The starting design is an 88-residue minibinder with two helices, set against an XRE-family helix-turn-helix transcriptional regulator from Clostridium. The target sequence may be just one domain of that protein.

Target: MSYISDFLKNTRIEKKLTLKELSYICGVGPSTISDIETGTSLNPRMGTLQKLANALEVSVNDFFENENTTIIEKTTPIKKNVDIEKQKQIDTVAAHLEDKNLTPKKVKLLKDYIDALFDDEDW

Starting design: SRALRAYRQQKRNLLRGRLARRDLIQLIIRQINKQLAAGKESKKNEREFRAQLVELYADLRRANRLVAQTEEEIMLLTQAIAEVEANN

This is the structural model for those sequences.
């Protein structure tokens, strides 16, 4: 469970709000709030955190511990290494496009490769 | 704060990838359109390319929405960082 999850849940309970009541006040769906509180959603959108902060009458910064970047730092080094390799793959695809006539078969292969390379449907 | 700056950097890295994906889709579209304009494609290839363009333009619209969404998140994080640092 992340600090964000614990802070949200504890603050909501301290304000004596149910998930449904907080949802009504802030306009964030109850399932979205629950996913954040349970740790199912590890990287909530900043807009979502702002709505929750406003409703709970806290600063959005209160969701982030002072000096606590452990979760972000743990993923940043791994993501950085992937980004370097991914950048090389991107450059390879771009280079193939500059000097070559495409066929419909090659277009499909390139599109499938791009889709696999950028698996970013996790939101 | 350090945490907010790290989170914003994670979003900037995500944006870089989303921009790259969008740019690659645009490059494919531009090359297909260049080849169609040259008029040297078989009728079979021309039909297949035009069908692929429909899908590629739809994918490009989705890619542009993701870019805009990530840019907004970075803007909100930048505002949050400025507020925290102004209070310190």
């Amino acid at each position: 469970m992340s600090y964000i999850s614990d802070f949200l849940k504890n603050t909501r309970i301290e304000k004596k709000l149910t998930l449904k009541e907080l949802s009504y006040i802030c306009g964030v769906g109850p399932s979205t709030i629950s996913d954040i509180e349970t740790g199912t959603s590890l990287n909530p959108r900043m807009g979502t955190l702002q709505k929750l902060a406003n409703a709970l009458e806290v600063s959005v910064n209160d969701f982030f511990e002072n000096e606590n970047t452990t979760i972000i730092e743990k993923t940043t080094p791994i993501k950085k290494n992937v980004d370097i390799e991914k950048q090389k793959q991107i450059d390879t695809v771009a280079a193939h496009l500059e000097d070559k006539n495409l066929t419909p078969k090659k277009v499909k292969l390139l599109k499938d490769y791009i889709d696999a390379l950028f698996d970013d449907e996790d939101w | 704060s350090r945490a907010l700056r790290a989170y914003r950097q994670q979003k900037r890295n995500l944006l870089r990838g989303r921009l790259a994906r969008r740019d690659l889709i645009q490059l494919i579209i531009r090359q297909i359109n260049k080849q169609l304009a040259a008029g040297k494609e078989s009728k079979k290839n021309e039909r297949e390319f035009r069908a692929q363009l429909v899908e590629l333009y739809a994918d490009l619209r989705r890619a542009n929405r993701l870019v805009a969404q990530t840019e907004e998140e970075i803007m909100l994080l930048t505002q949050a960082i400025a507020e925290v640092e102004a209070n310190n």

The binder's first helix begins beside target F64, then runs along a largely hydrophobic surface that includes target I90, V93, A94, V107 and I114. The second helix passes target P104 and K111 and continues to R45 and M46. All the structures and effects described here are predictions from a model, and none has been checked by experiment.

Each design makes a swap in the template, meaning the best binder so far.

## Design 1: Q10F

Q10F, in the first helix, leaves the modelled interaction about as strong as before. Glutamine only grazes target N43, whereas phenylalanine rests against target I4, N43 and F64. The binder also shifts, and its L14 and R18 lose touch with target W123, which may cancel the local gain. The template keeps Q10.

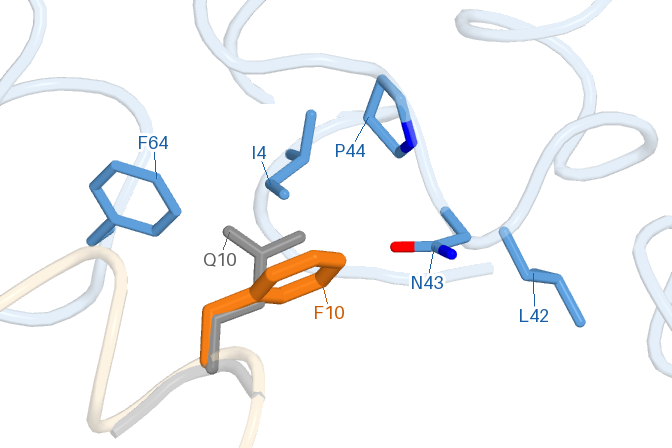
Q10F near target I4, N43 and F64, with the old binder overlaid on the new pose, the old side chain gray, the new one orange and target residues blue. Only one of the repeated predictions is pictured each time, with dashes for its possible hydrogen bonds; a bond that most other predictions lack is treated as absent in the text.

## Design 2: L4W

With L4W, the modelled interaction is essentially unchanged. Leucine, near the start of the first helix, already lies against target N61 and F64. Tryptophan keeps both, reaches target M46 and hydrogen-bonds to N61. Elsewhere, binder Y7 gains target L49 while binder L14 loses W123. The larger ring brings no net benefit, so L4 stays.

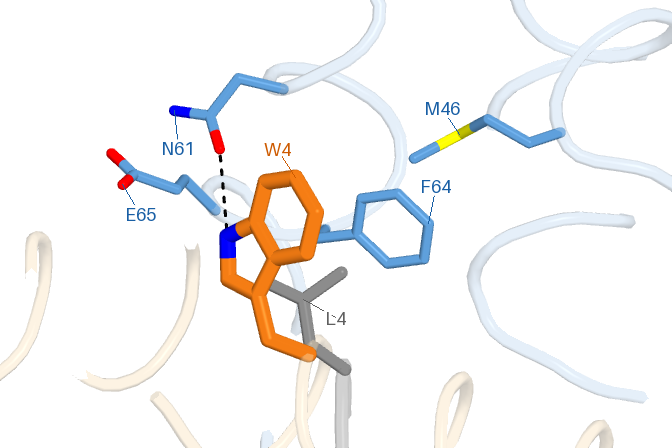
L4W beside target M46, N61 and F64.

## Design 3: E73F

Swapping in the second helix, E73F makes no real difference to the modelled interaction. Glutamate lies along target R45 and forms a salt bridge with it. Phenylalanine gives up the charge pair but touches both R45 and M46, so nonpolar contact may be compensating. Binder A20 and L24 also lose target I90 and A94, respectively. The swap is not kept.

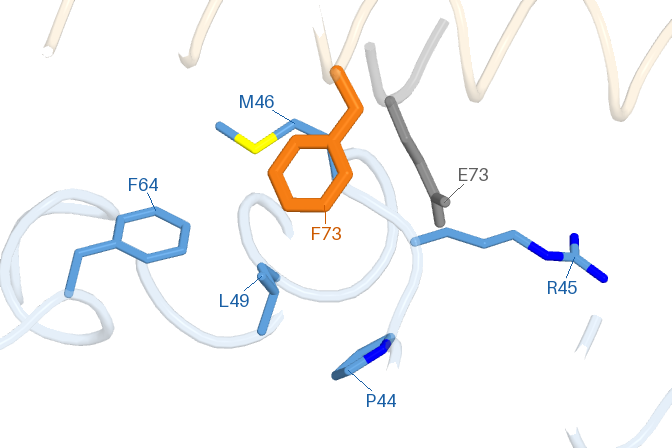
E73F with target P44, R45 and M46.

## Design 4: Y7F

The modelled interaction holds steady with Y7F. This first-helix tyrosine leans on target F64 and hydrogen-bonds to the backbone of target P44. Phenylalanine lacks the hydroxyl and loses the bond, but still touches both residues in a shifted pose. That suggests the ring does much of the work in this template, which retains Y7.

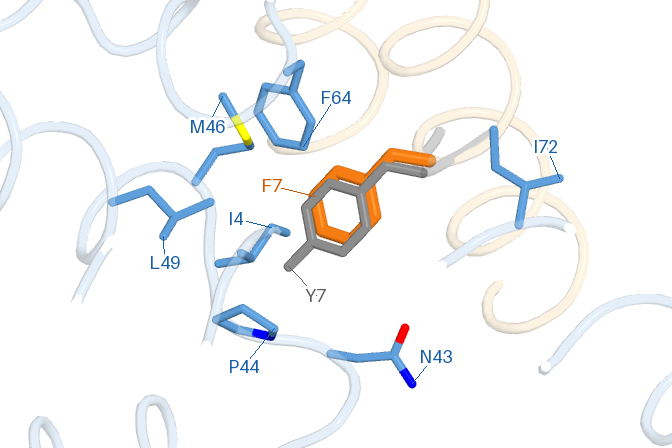
Y7F among target I4, P44, M46 and F64.

## Design 5: R2G

R2G neither strengthens nor weakens the modelled interaction appreciably. Arginine, at the tip of the first helix, rests on target T69, which glycine hardly reaches. Removing the whole side chain at so little cost suggests that this contact is peripheral. The starting design remains the template.

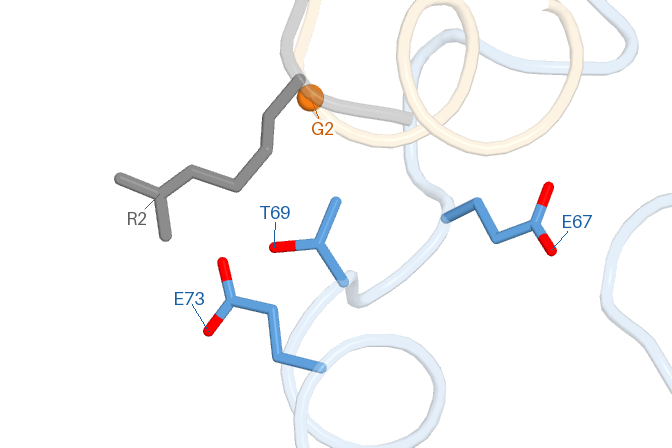
R2G near target E67, T69 and E73.

## Design 6: E73D

E73D makes the modelled interaction stronger. Aspartate keeps the negative charge on a side chain one carbon shorter. It loses the salt bridge in this structure but still lies against target R45, and now also touches target M46 and hydrogen-bonds to its backbone.

The binder shifts too: its Y7 gains target I4 and M46 and its Q10 hydrogen-bonds to target N43, while its L14 and R18 leave W123. The shorter side chain plausibly lets both helices settle more snugly around this part of the target. E73D joins the template.

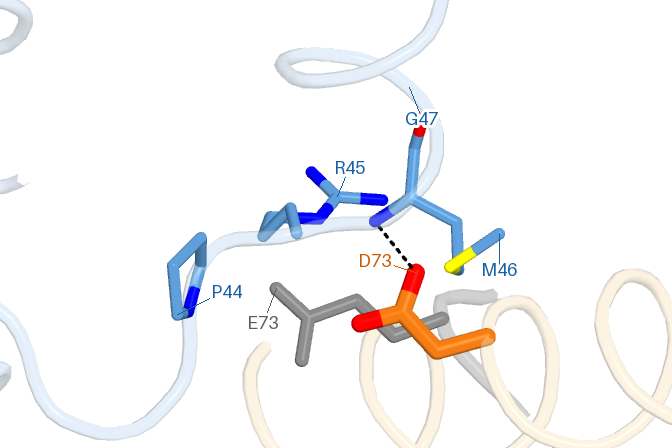
E73D beside target P44, R45, M46 and G47.

## Design 7: A3G

The modelled interaction gets stronger with A3G. Alanine, early in the first helix, sits against target F64, while glycine only brushes it. Binder L66 also loses target W123. These contacts do not explain the gain, and glycine usually makes a helix less stable. G3 is carried forward alongside D73.

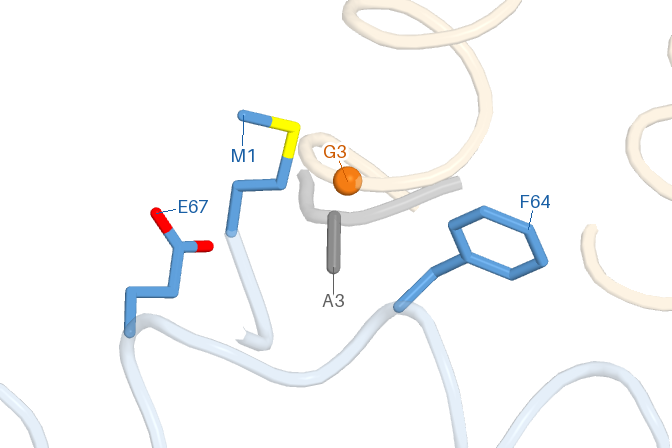
A3G with target M1, F64 and E67.

## Design 8: A20S

After A20S, the modelled interaction stays at about the same level. Midway along the first helix, alanine touches target Q87 and I90, and serine touches I90 and F118 instead. The added hydroxyl makes no hydrogen bond to the target, so it may act as just another small side chain. The template keeps A20.

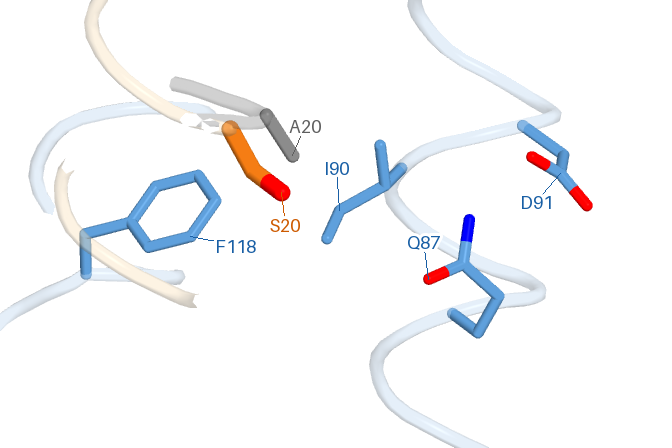
A20S near target Q87, I90 and F118.

## Design 9: I28L

I28L has little effect on the modelled interaction. From the first helix, isoleucine meets target V107 and L110, whereas leucine meets L97 and V107. This hydrophobic patch appears to accept either branching pattern in a side chain of the same size. I28 stays.

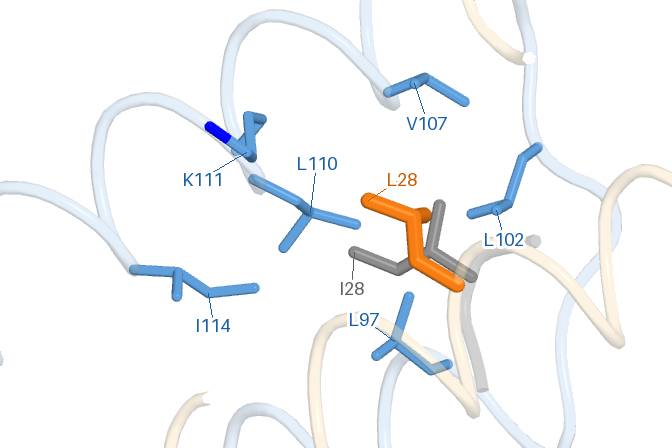
I28L among target L97, V107 and L110.

## Design 10: D73V

With D73V, the modelled interaction becomes much weaker. Valine cannot make aspartate's side-chain hydrogen bond to the backbone of target M46, and it keeps no lasting contact with M46, R45 or any other target residue. The pose shifts, and binder Y7 loses target I4, M46 and its bond to the P44 backbone. Losing an anchor on one helix seems to loosen the other. The template keeps D73.

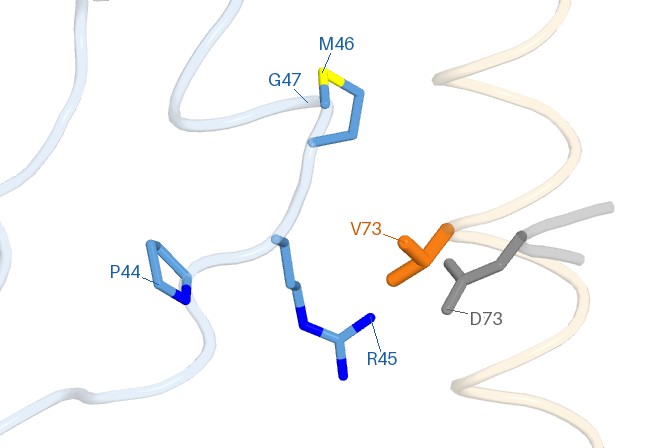
D73V beside target P44, R45, M46 and G47.

## Design 11: Q10S

Q10S leaves the modelled interaction roughly where it was. In the current template, glutamine hydrogen-bonds to target N43 and the backbone of target L42. The shorter serine has no consistent partner, while far along the chain binder V84 picks up target N61. The glutamine's bonds appear dispensable, perhaps because water can satisfy the same groups. The swap is not adopted.

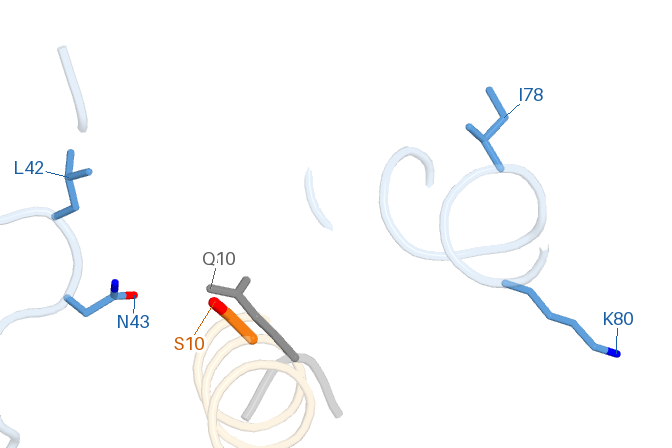
Q10S near target L42 and N43.

## Design 12: E48V

No clear change in the modelled interaction follows E48V. Both glutamate and valine sit against target P104 from the second helix. Proline offers a nonpolar ring, so the contact probably relies on side-chain carbons and has little use for the charge. E48 remains.

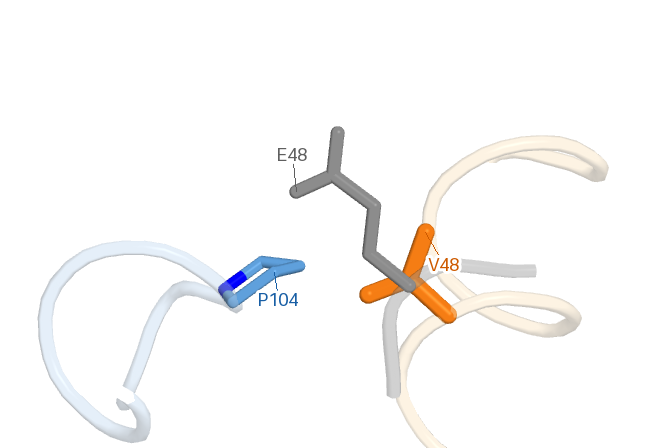
E48V next to target P104.

## Design 13: Q69W

Q69W gives a modelled interaction on a par with the template's. Tryptophan lies against target R45 from the second helix, just as glutamine does. Elsewhere, binder R21 gains a salt bridge to target E121, and binder R21 and L66 both reach target W123. The contacts do not reveal why these additions bring no advantage. Q69 is retained.

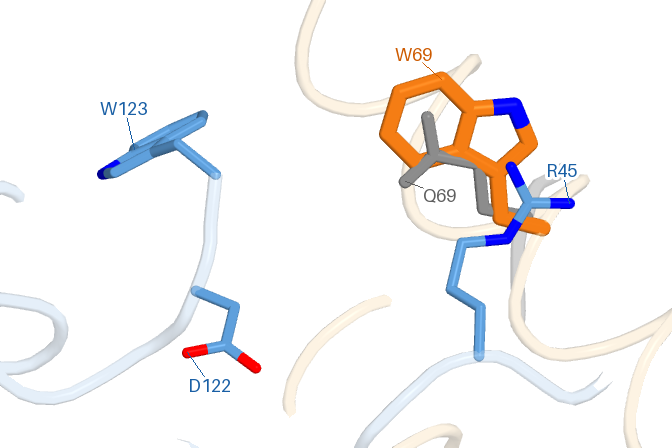
Q69W with target R45, D122 and W123.

## Design 14: Q10Y

The modelled interaction is about the same with Q10Y. Tyrosine trades the hydrogen bonds to target L42 and N43 for simple contact with N43. Binder S1 and L4 gain target N61, and binder Y7 exchanges target I4 for I71. Phenylalanine, serine and tyrosine have each matched glutamine, which points to a tolerant position. Q10 stays.

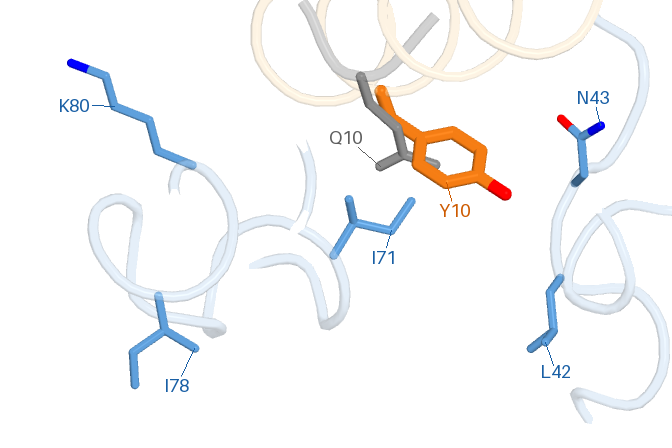
Q10Y near target L42, N43 and I71.

## Design 15: D59Y

D59Y strengthens the modelled interaction. On the second helix, aspartate forms a salt bridge with target K111 but also sits near the negative charge of target D115. Neutral tyrosine hydrogen-bonds to both, lies against them and extends to target W123. Binder R21 and L66 gain contact with W123 as well.

Relief of charge repulsion and better packing around the tryptophan probably outweigh the lost salt bridge, though this swap cannot separate the two effects. Y59 enters the template.

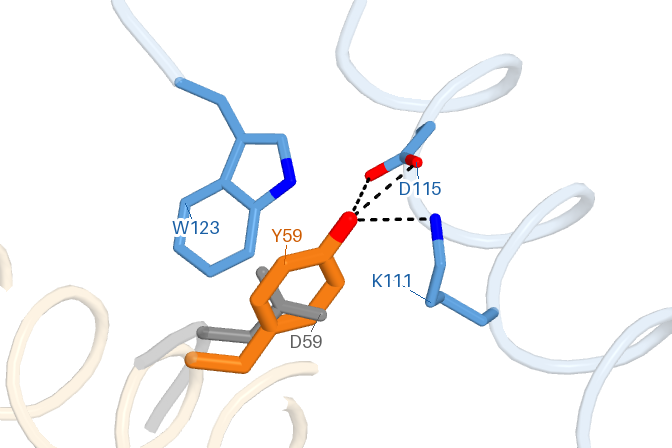
D59Y with target K111, D115 and W123.

## Design 16: R21K

R21K weakens the modelled interaction. Arginine reaches from the first helix to target I114, F118 and W123, and lysine keeps only F118. Binder Y59 also loses W123, binder R18 loses its salt bridge to target E121, and binder Q10 leaves target K79. Since the charge is unchanged, the likely cause is shape: arginine's longer side chain and flat guanidinium group suit aromatic neighbours. The template keeps R21.

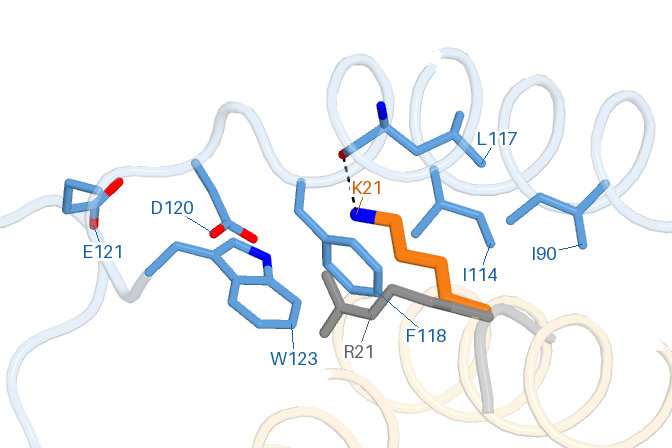
R21K among target I114, F118, E121 and W123.

## Design 17: D73S

The modelled interaction is far weaker with D73S. Serine preserves the hydrogen bond to the backbone of target M46. However, it loses the close fit against R45 and M46, along with the salt bridge that aspartate makes to R45 in this template. Binder Y7 also loses M46.

The backbone bond alone seems insufficient. Glutamate, phenylalanine and aspartate all touch target R45, while serine and valine do not, which suggests that this contact matters. D73 stays.

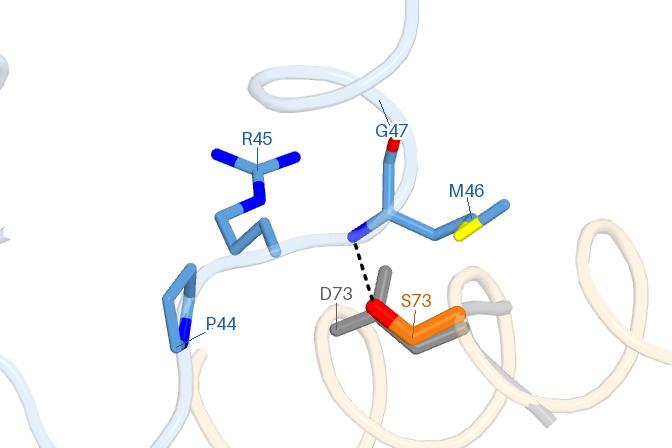
D73S beside target P44, R45, M46 and G47.

## The final design and what the target wants

The best binder overall is design 15, carrying A3G+D59Y+E73D. Its modelled interaction is much stronger than the starting design's, and its interface is predicted with confidence.

Final design: SRGLRAYRQQKRNLLRGRLARRDLIQLIIRQINKQLAAGKESKKNEREFRAQLVELYAYLRRANRLVAQTEEDIMLLTQAIAEVEANN

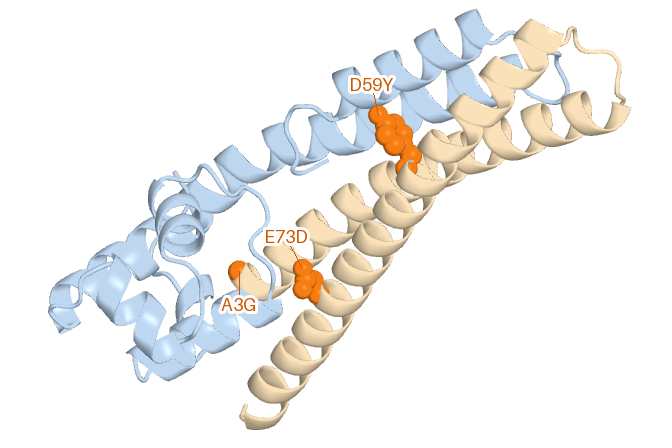
The whole final complex, with the target pale blue, the binder pale orange and the swapped positions A3G, D59Y and E73D as orange spheres.

The predictions favor a binder that holds two separate regions of the target. At target R45 and M46, they favor aspartate at binder position 73, which combines a close fit, a backbone hydrogen bond and a complementary charge. Next to it, binder position 7 presents an aromatic ring to target F64, and glycine does better than alanine at position 3 for reasons that remain unclear.

Around target K111, D115, F118 and W123, the predictions favor tyrosine at binder position 59 and arginine at 21. Binder L24, L27, I28 and I32 cover the adjoining hydrophobic surface with aliphatic side chains, although only position 28 is varied here, and leucine serves about as well there.

The swaps to avoid are valine or serine at binder position 73 and lysine at 21, and aspartate at 59 is a poorer match for a site that includes target D115. Binder positions 2, 4, 10, 20, 48 and 69 tolerate the swaps tried, but adding a large ring at 4, 10 or 69 brings no predicted gain in binding.